# Fitting a helical minibinder to a phage connector protein

The target is a phage gp6-like head-tail connector protein from Jannaschia, possibly a single domain of it: MAMIVQGSDGITEEALPVADLAACLRLMDGYDTVPGQMARLRSRLRAAITMVEGRTGHVLVARDLQLTGAAQGGFREIVPLSPLVAVTRAEVRQGLVSVDLGAATIEPHPHRPTIVFARAVQPGAILSVAVTAGYSAWEQVPAPLREAVLAMAQGLDGAENMTATTEALIAPYRAMRIGGGV

The starting binder has 70 residues: DDEDEDDRFFYRGKQFLQDLREEYGVDNPEADEQYDEKLRKAKDNGDYDAMFELMKELLKFFEREGERQQ

Predicted starting complex, target first:
Amino acid sequence: MAMIVQGSDGITEEALPVADLAACLRLMDGYDTVPGQMARLRSRLRAAITMVEGRTGHVLVARDLQLTGAAQGGFREIVPLSPLVAVTRAEVRQGLVSVDLGAATIEPHPHRPTIVFARAVQPGAILSVAVTAGYSAWEQVPAPLREAVLAMAQGLDGAENMTATTEALIAPYRAMRIGGGV
Amino acid sequence: DDEDEDDRFFYRGKQFLQDLREEYGVDNPEADEQYDEKLRKAKDNGDYDAMFELMKELLKFFEREGERQQ
């Protein structure tokens, strides 16, 4: 069994690449003063980011997430999020209570980073882990993923379905994930 | 397997809905039910196109609801 995302913070407004989308849509200067326009641009970007993140396992905008799953056992756990920035809390379920595993560290990897716990974990025990994951700035997001997001957001605005167009851009980022631990 | 991919979209989709509620100042449990129902249909078909259409429907819904509650 692999760890899964059980919850996530929302994406802060300031992290959304609104100016990039506005440029793609060729909006005039002052677009940000049109009533409803910023909400429209932000919501399309949120939808596009949601779709790309769900498809790839990459977190495009840095934020806190909650992971849960049955442990593989031992000190190490590969997680399905990239890039992994920090582990802020790690717990294991023992009966009716959760026990803190202490400070954890990260062995980075572009697609499958590993959490290293301070204590060995019994195989099959239920882990609950809080992490920070994602790119710290939009410019650090790999160019194909940025392109996929902007294309998707434009499609949502103009009603053109862009899923086929974006699949080639995101496919390399899907290839490194191993589903379900099978 | 399919279970992992469904979980990725489901929890991210729930957060996306919360972000839309905040953006437009709308609280509407009916939108949550629509998302869940269509996610189940898209899961059955493995249908990324269906997820795109769902996102489009939700965006239009919240825009309309935000205008009504102005």

The site is largely helical, with arginines such as target R44, R46 and R174 around a nonpolar patch that includes target A47, M51 and L156. The binder meets it with helices 1 and 3. Nothing here is measured: all structures and binding effects are model predictions.

Each design modifies the incumbent, the best so far, and its substitutions carry forward only if it takes over. Residues are the binder's unless assigned to the target.

## The charged rim

The first design combines R8F and K56Y. R8 hydrogen-bonds to the backbone of target G54, and K56 rests against target L156. The pair is predicted to bind far more weakly. Both rings find nonpolar contacts, but the hydrogen bond disappears, as does one between Y24 and target S43. The bulkier side chains may disturb the fit.

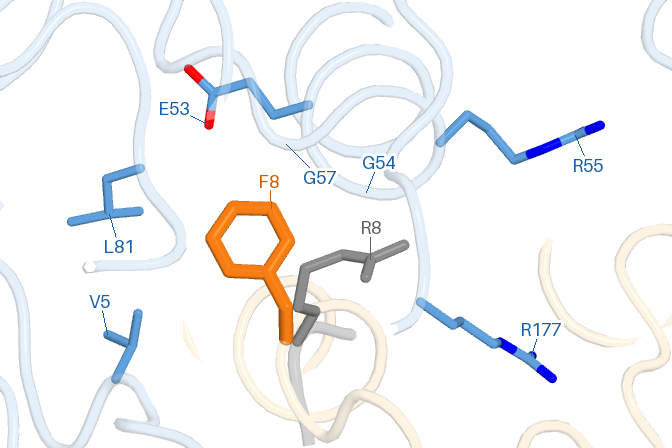
R8F near target V5, G54 and L81, with the old side chain gray, the new one orange and target residues blue. Only one of the repeated predictions is pictured each time, with dashes for its possible hydrogen bonds; the discussion ignores those that don't recur across predictions.

Next come D19Q, E23D, D49S and E53M. D19 and E23 form salt bridges with target R46 and R42 respectively, D49 hydrogen-bonds to target T163, and E53 grazes target N161. The calculation disfavors this set. D23 takes over the bridge to target R46, leaving target R42 unpaired, and S49 loses the hydrogen bond. Thinner polar contact may be the cost.

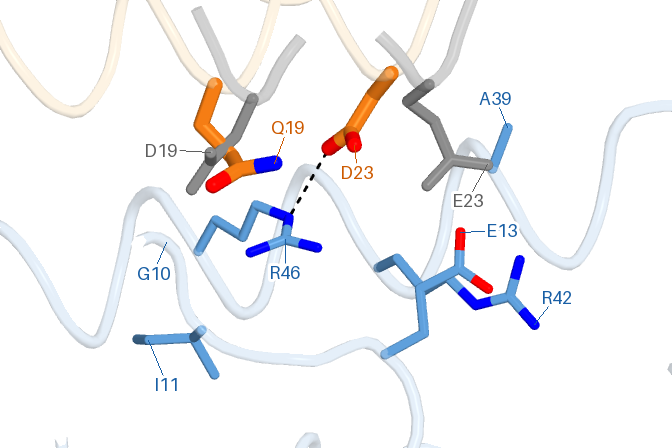
D19Q and E23D near target R42 and R46.

D4N alters a residue that only brushes the target, while E23L removes the acid paired with target R42. Together they are predicted to be strongly deleterious. No reliable pose emerges, though losing negative charge beside an arginine-rich surface is a plausible cause.

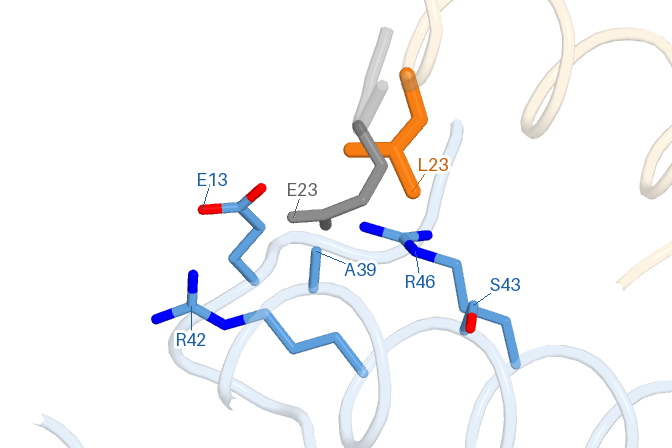
E23L near target A39 and R42.

E23W replaces that same acid, and E53K reverses the charge near target N161. Affinity is expected to fall sharply. Again the binder cannot be placed confidently; both this design and the previous one lack an acid at 23, though neither isolates that loss.

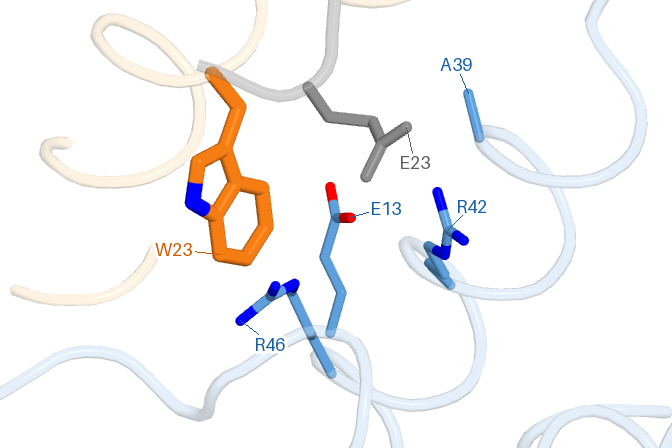
E23W near target E13 and R42.

D19W replaces the partner of target R46, and L59S shrinks a leucine lying against target S43, R44 and L156. This design is predicted to bind more weakly. Tryptophan touches the arginine but cannot pair with its charge, and serine hardly reaches the surface. Either loss could matter.

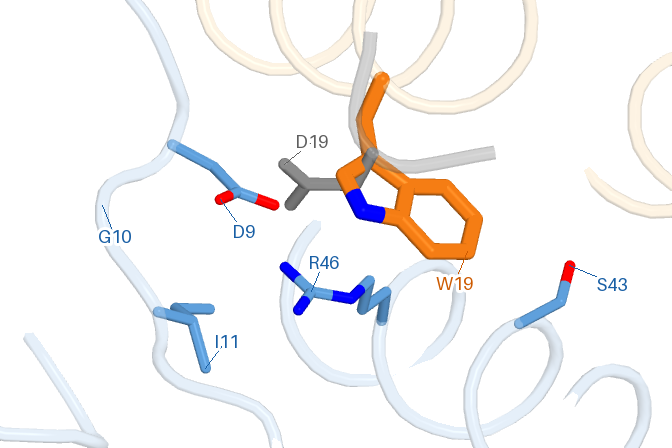
D19W near target S43 and R46.

R8Q changes the residue bonded to target G54, and E23D shortens the partner of target R42. The predicted effect is neutral. Q8 makes no lasting contact, suggesting that the arginine is dispensable here. D23 bridges to target R46 instead, so an acid at 23 can apparently switch partners.

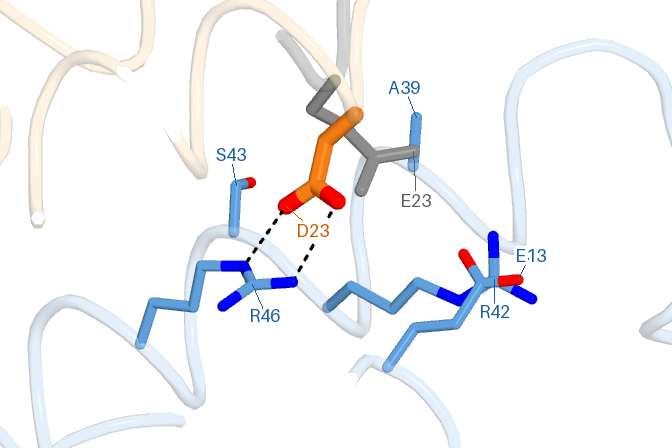
E23D near target R42 and R46.

## The middle of helix 1

Y11Q and F16L replace two aromatics: Y11 lies on target V5 and Q6, and F16 on target R46, A47 and T50. The calculation favors the pair, and it becomes the incumbent. Both new residues keep those neighbors, while R8 settles against target G54. Smaller side chains may let the helix sit better, but neither substitution can be credited alone.

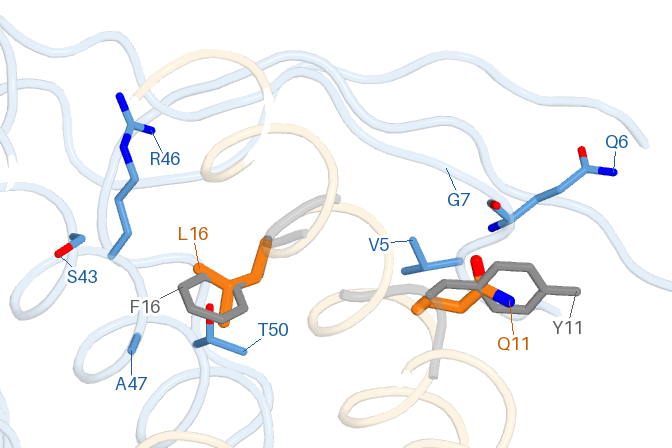
F16L and Y11Q near target V5, Q6, R46 and A47.

L16I changes the branching of the new leucine, and L20Y enlarges the residue against target S43. Predicted binding is much weaker. With no dependable pose to inspect, crowding against the target helix is only a guess.

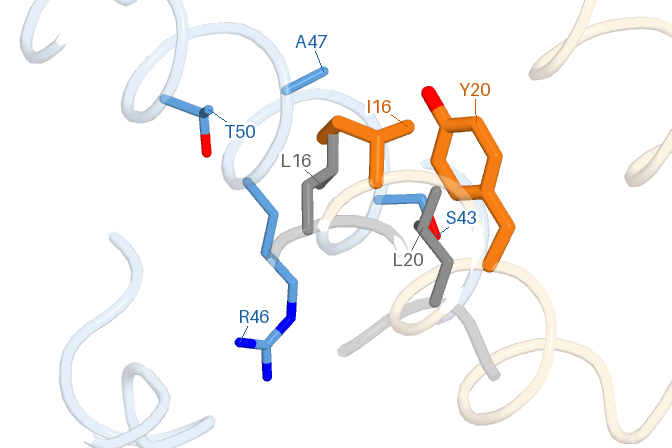
L16I and L20Y near target S43, A47 and T50.

The next design carries R8D, F9V, R12Y and M55I. R8 bonds to the target backbone, F9 covers target M51, G54 and R55, R12 pairs with target E53, and M55 contacts target A47 and M51. The set is expected to reduce affinity. The binder shifts, D8 disengages, and the salt bridges to target E53 and R55 vanish. Several modest losses may add up.

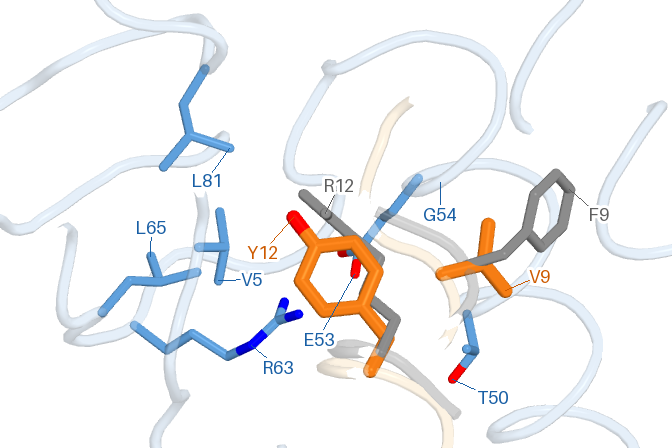
R12Y and F9V near target T50, E53 and G54.

Q11N shortens the residue on target V5 and Q6, and E53S changes the marginal contact with target N161. Predicted affinity is essentially unchanged. N11 trades packing for a hydrogen bond to the backbone of target V5, perhaps an even exchange.

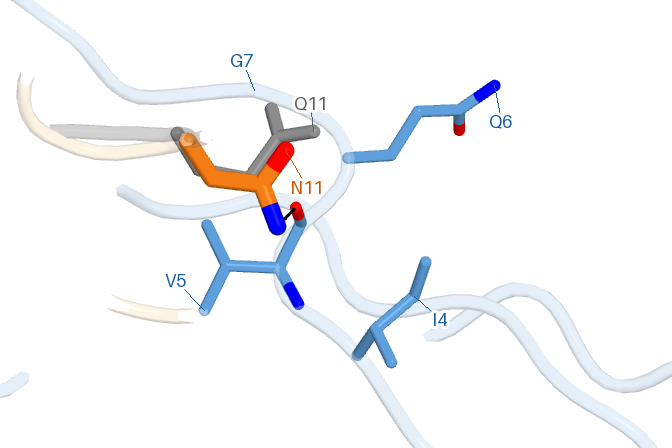
Q11N near target V5 and Q6.

## Helix 3 and its neighbors on helix 1

E5D, F9T, Q11E and Y48F arrive together. E5 bridges to target R55 and R174, F9 and Y48 both touch target M51 and R55, and Q11 lies on target V5 and Q6. The calculation shows no clear preference. D5 pairs with target R174 and R177, T9 makes little contact, and F48 keeps the tyrosine's packing. The ring at 9 and hydroxyl at 48 both seem expendable.

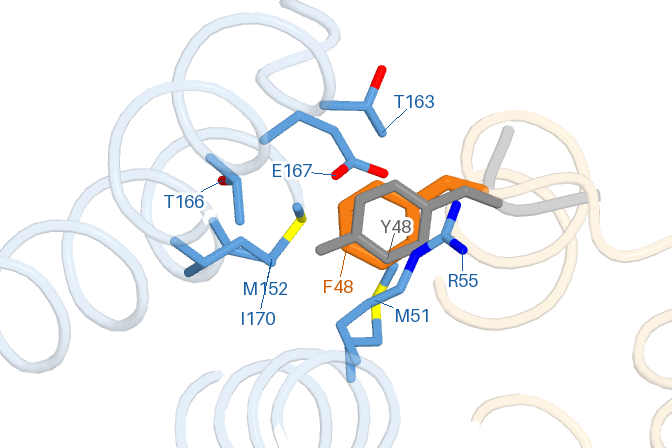
Y48F near target M51, R55 and M152.

D19E lengthens the acid paired with target R46, and M51F enlarges the residue facing the target's own M51. This design is predicted to bind more tightly and becomes the incumbent. E19 keeps its salt bridge and also reaches target G10 and the backbone of target I11. F51 stays on the methionine, while Y48 and F52 gain target M162. Longer reach or fuller packing could explain the gain.

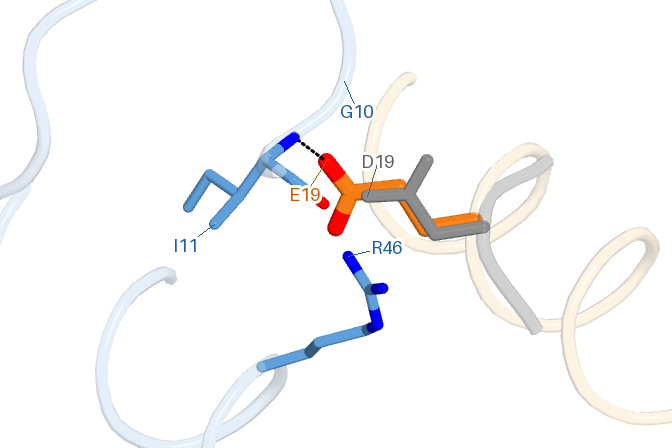
D19E near target G10, I11 and R46.

D4E lengthens an acid with no stable contact, while E5D shortens the partner of target R55 and R174. The pair is predicted to be neutral. E4 reaches target R112, but D5 lets go of target R55, so gains and losses may cancel.

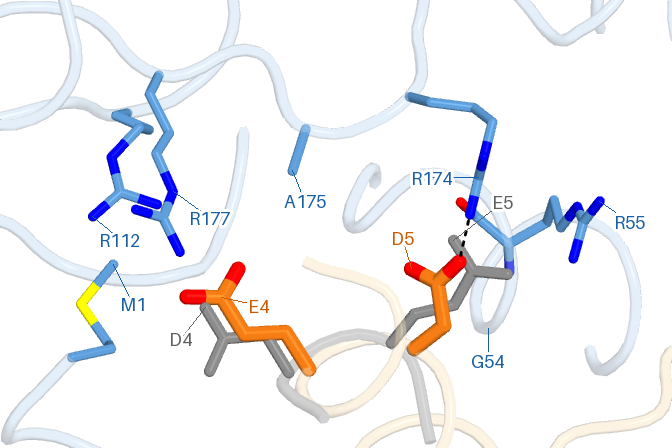
E5D and D4E near target R55, R112 and R174.

Y48F and L59I are conservative substitutions. Y48 contacts target M51, R55 and M162, and L59 contacts target S43, R44, A47 and L156. Computed binding stays about level. Most contacts persist, suggesting that both positions accept similar hydrophobic shapes.

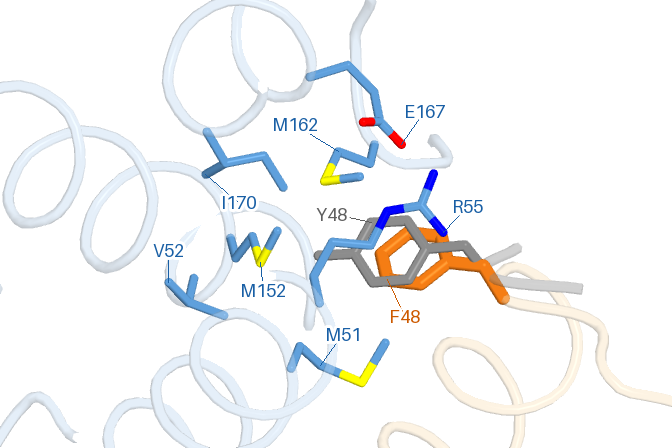
Y48F near target M51, R55 and M162.

## The nonpolar patch and its borders

Another design combines R8L, R12M, F52K and K56Y. The arginines engage target G54 and E53, F52 sits among target M51, G155, L156 and M162, and K56 touches target L156. The calculation strongly disfavors it. The binder moves, and K52 retains only target M51. Placing a charge in this nonpolar patch is a likely cost, though K56Y also appeared in the first design.

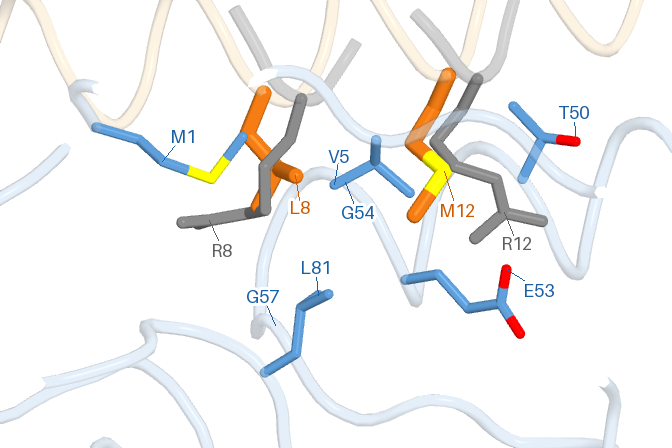
R8L and R12M near target E53 and G54.

R12L, G13S, E19D and Y48F alter, respectively, the salt bridge to target E53, a faint contact with target T50, the partner of target R46, and the ring on target M51. No appreciable change in affinity is predicted. L12 still leans on target E53, so that bridge seems optional. D19 also bonds to the backbone of target I11, which cautions against crediting the earlier gain to glutamate's length.

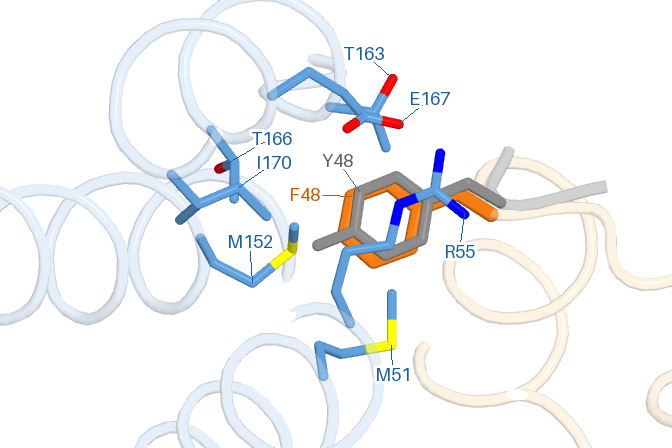
Y48F near target M51, M152 and T166.

E5F, E19Q and E63D change acids paired with target R55 and R174, R46, and R44 respectively, while L59R replaces the leucine beside target R44 and L156. The set is predicted to be highly deleterious. No trustworthy pose results, but removing acids and adding an arginine probably clashes with the site's positive charge.

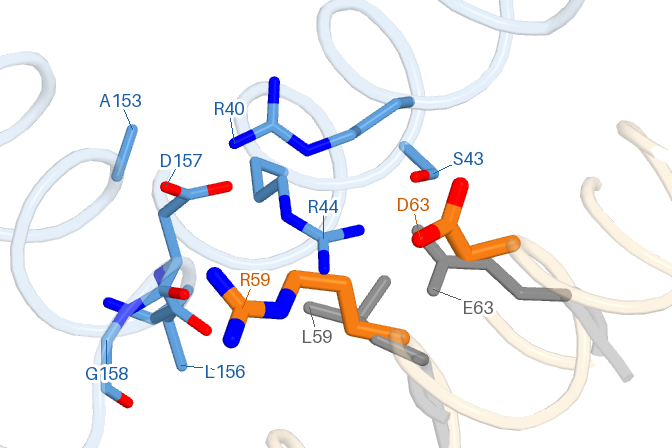
L59R and E63D, overlaid on the incumbent's pose, near target R40, R44 and L156.

D4E, E5D, F9T and R12L now appear together. D4 lacks a stable contact, E5 pairs with target R55 and R174, F9 covers target M51, G54 and R55, and R12 bridges to target E53. The combination is expected to enhance affinity and becomes the incumbent. E4 pairs with target R112 and R177, D5 with target R174 and R177, and D2 with target R174. Each substitution previously appeared in a neutral design, so they may cooperate, with smaller residues at 9 and 12 letting the acids settle among the arginines.

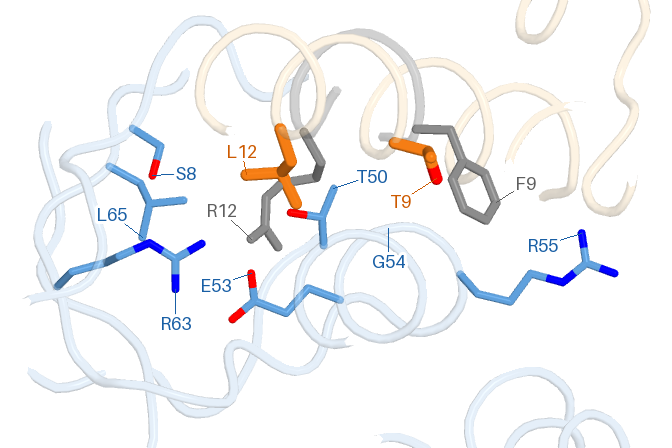
R12L and F9T near target T50, E53 and G54.

## What the target wants

This last design is the overall best, predicted to bind far more tightly than the start: DDEEDDDRTFQLGKQLLQELREEYGVDNPEADEQYDEKLRKAKDNGDYDAFFELMKELLKFFEREGERQQ

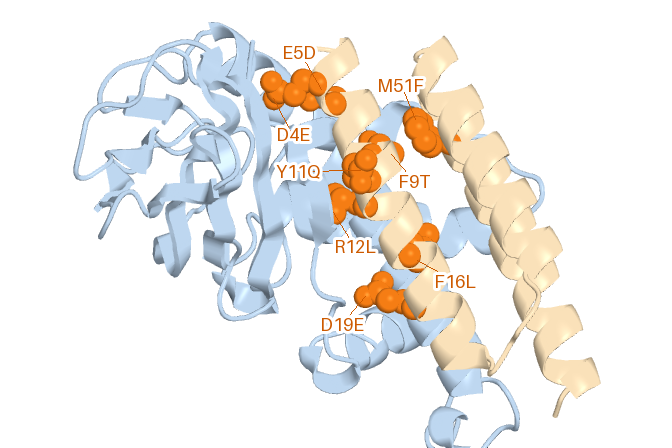
The final complex, with the target pale blue, the binder pale orange and side chains that differ from the start as orange spheres.

The predictions favor a hydrophobic center bordered by acids. Y48, F51, F52, M55 and L59 cover the patch around target M51 and L156, with phenylalanine tolerated at 48 and isoleucine at 59. L16 and L20 lie along the target helix bearing S43 and A47.

Acids suit positions 2, 4 and 5, facing target R112, R174 and R177; 19 and 23, facing target R46 and R42; and 63, facing target R40 and R44. Aspartate and glutamate are often interchangeable. Positions 9, 11 and 12 do well with modest, uncharged side chains, and R8 supplies useful-looking but apparently replaceable backbone hydrogen bonds.

Although substitutions always came in groups, the calculations argue against removing the acids at 19 or 23, putting polar or positive residues at 52 or 59, and introducing aromatics at 8, 20 or 56.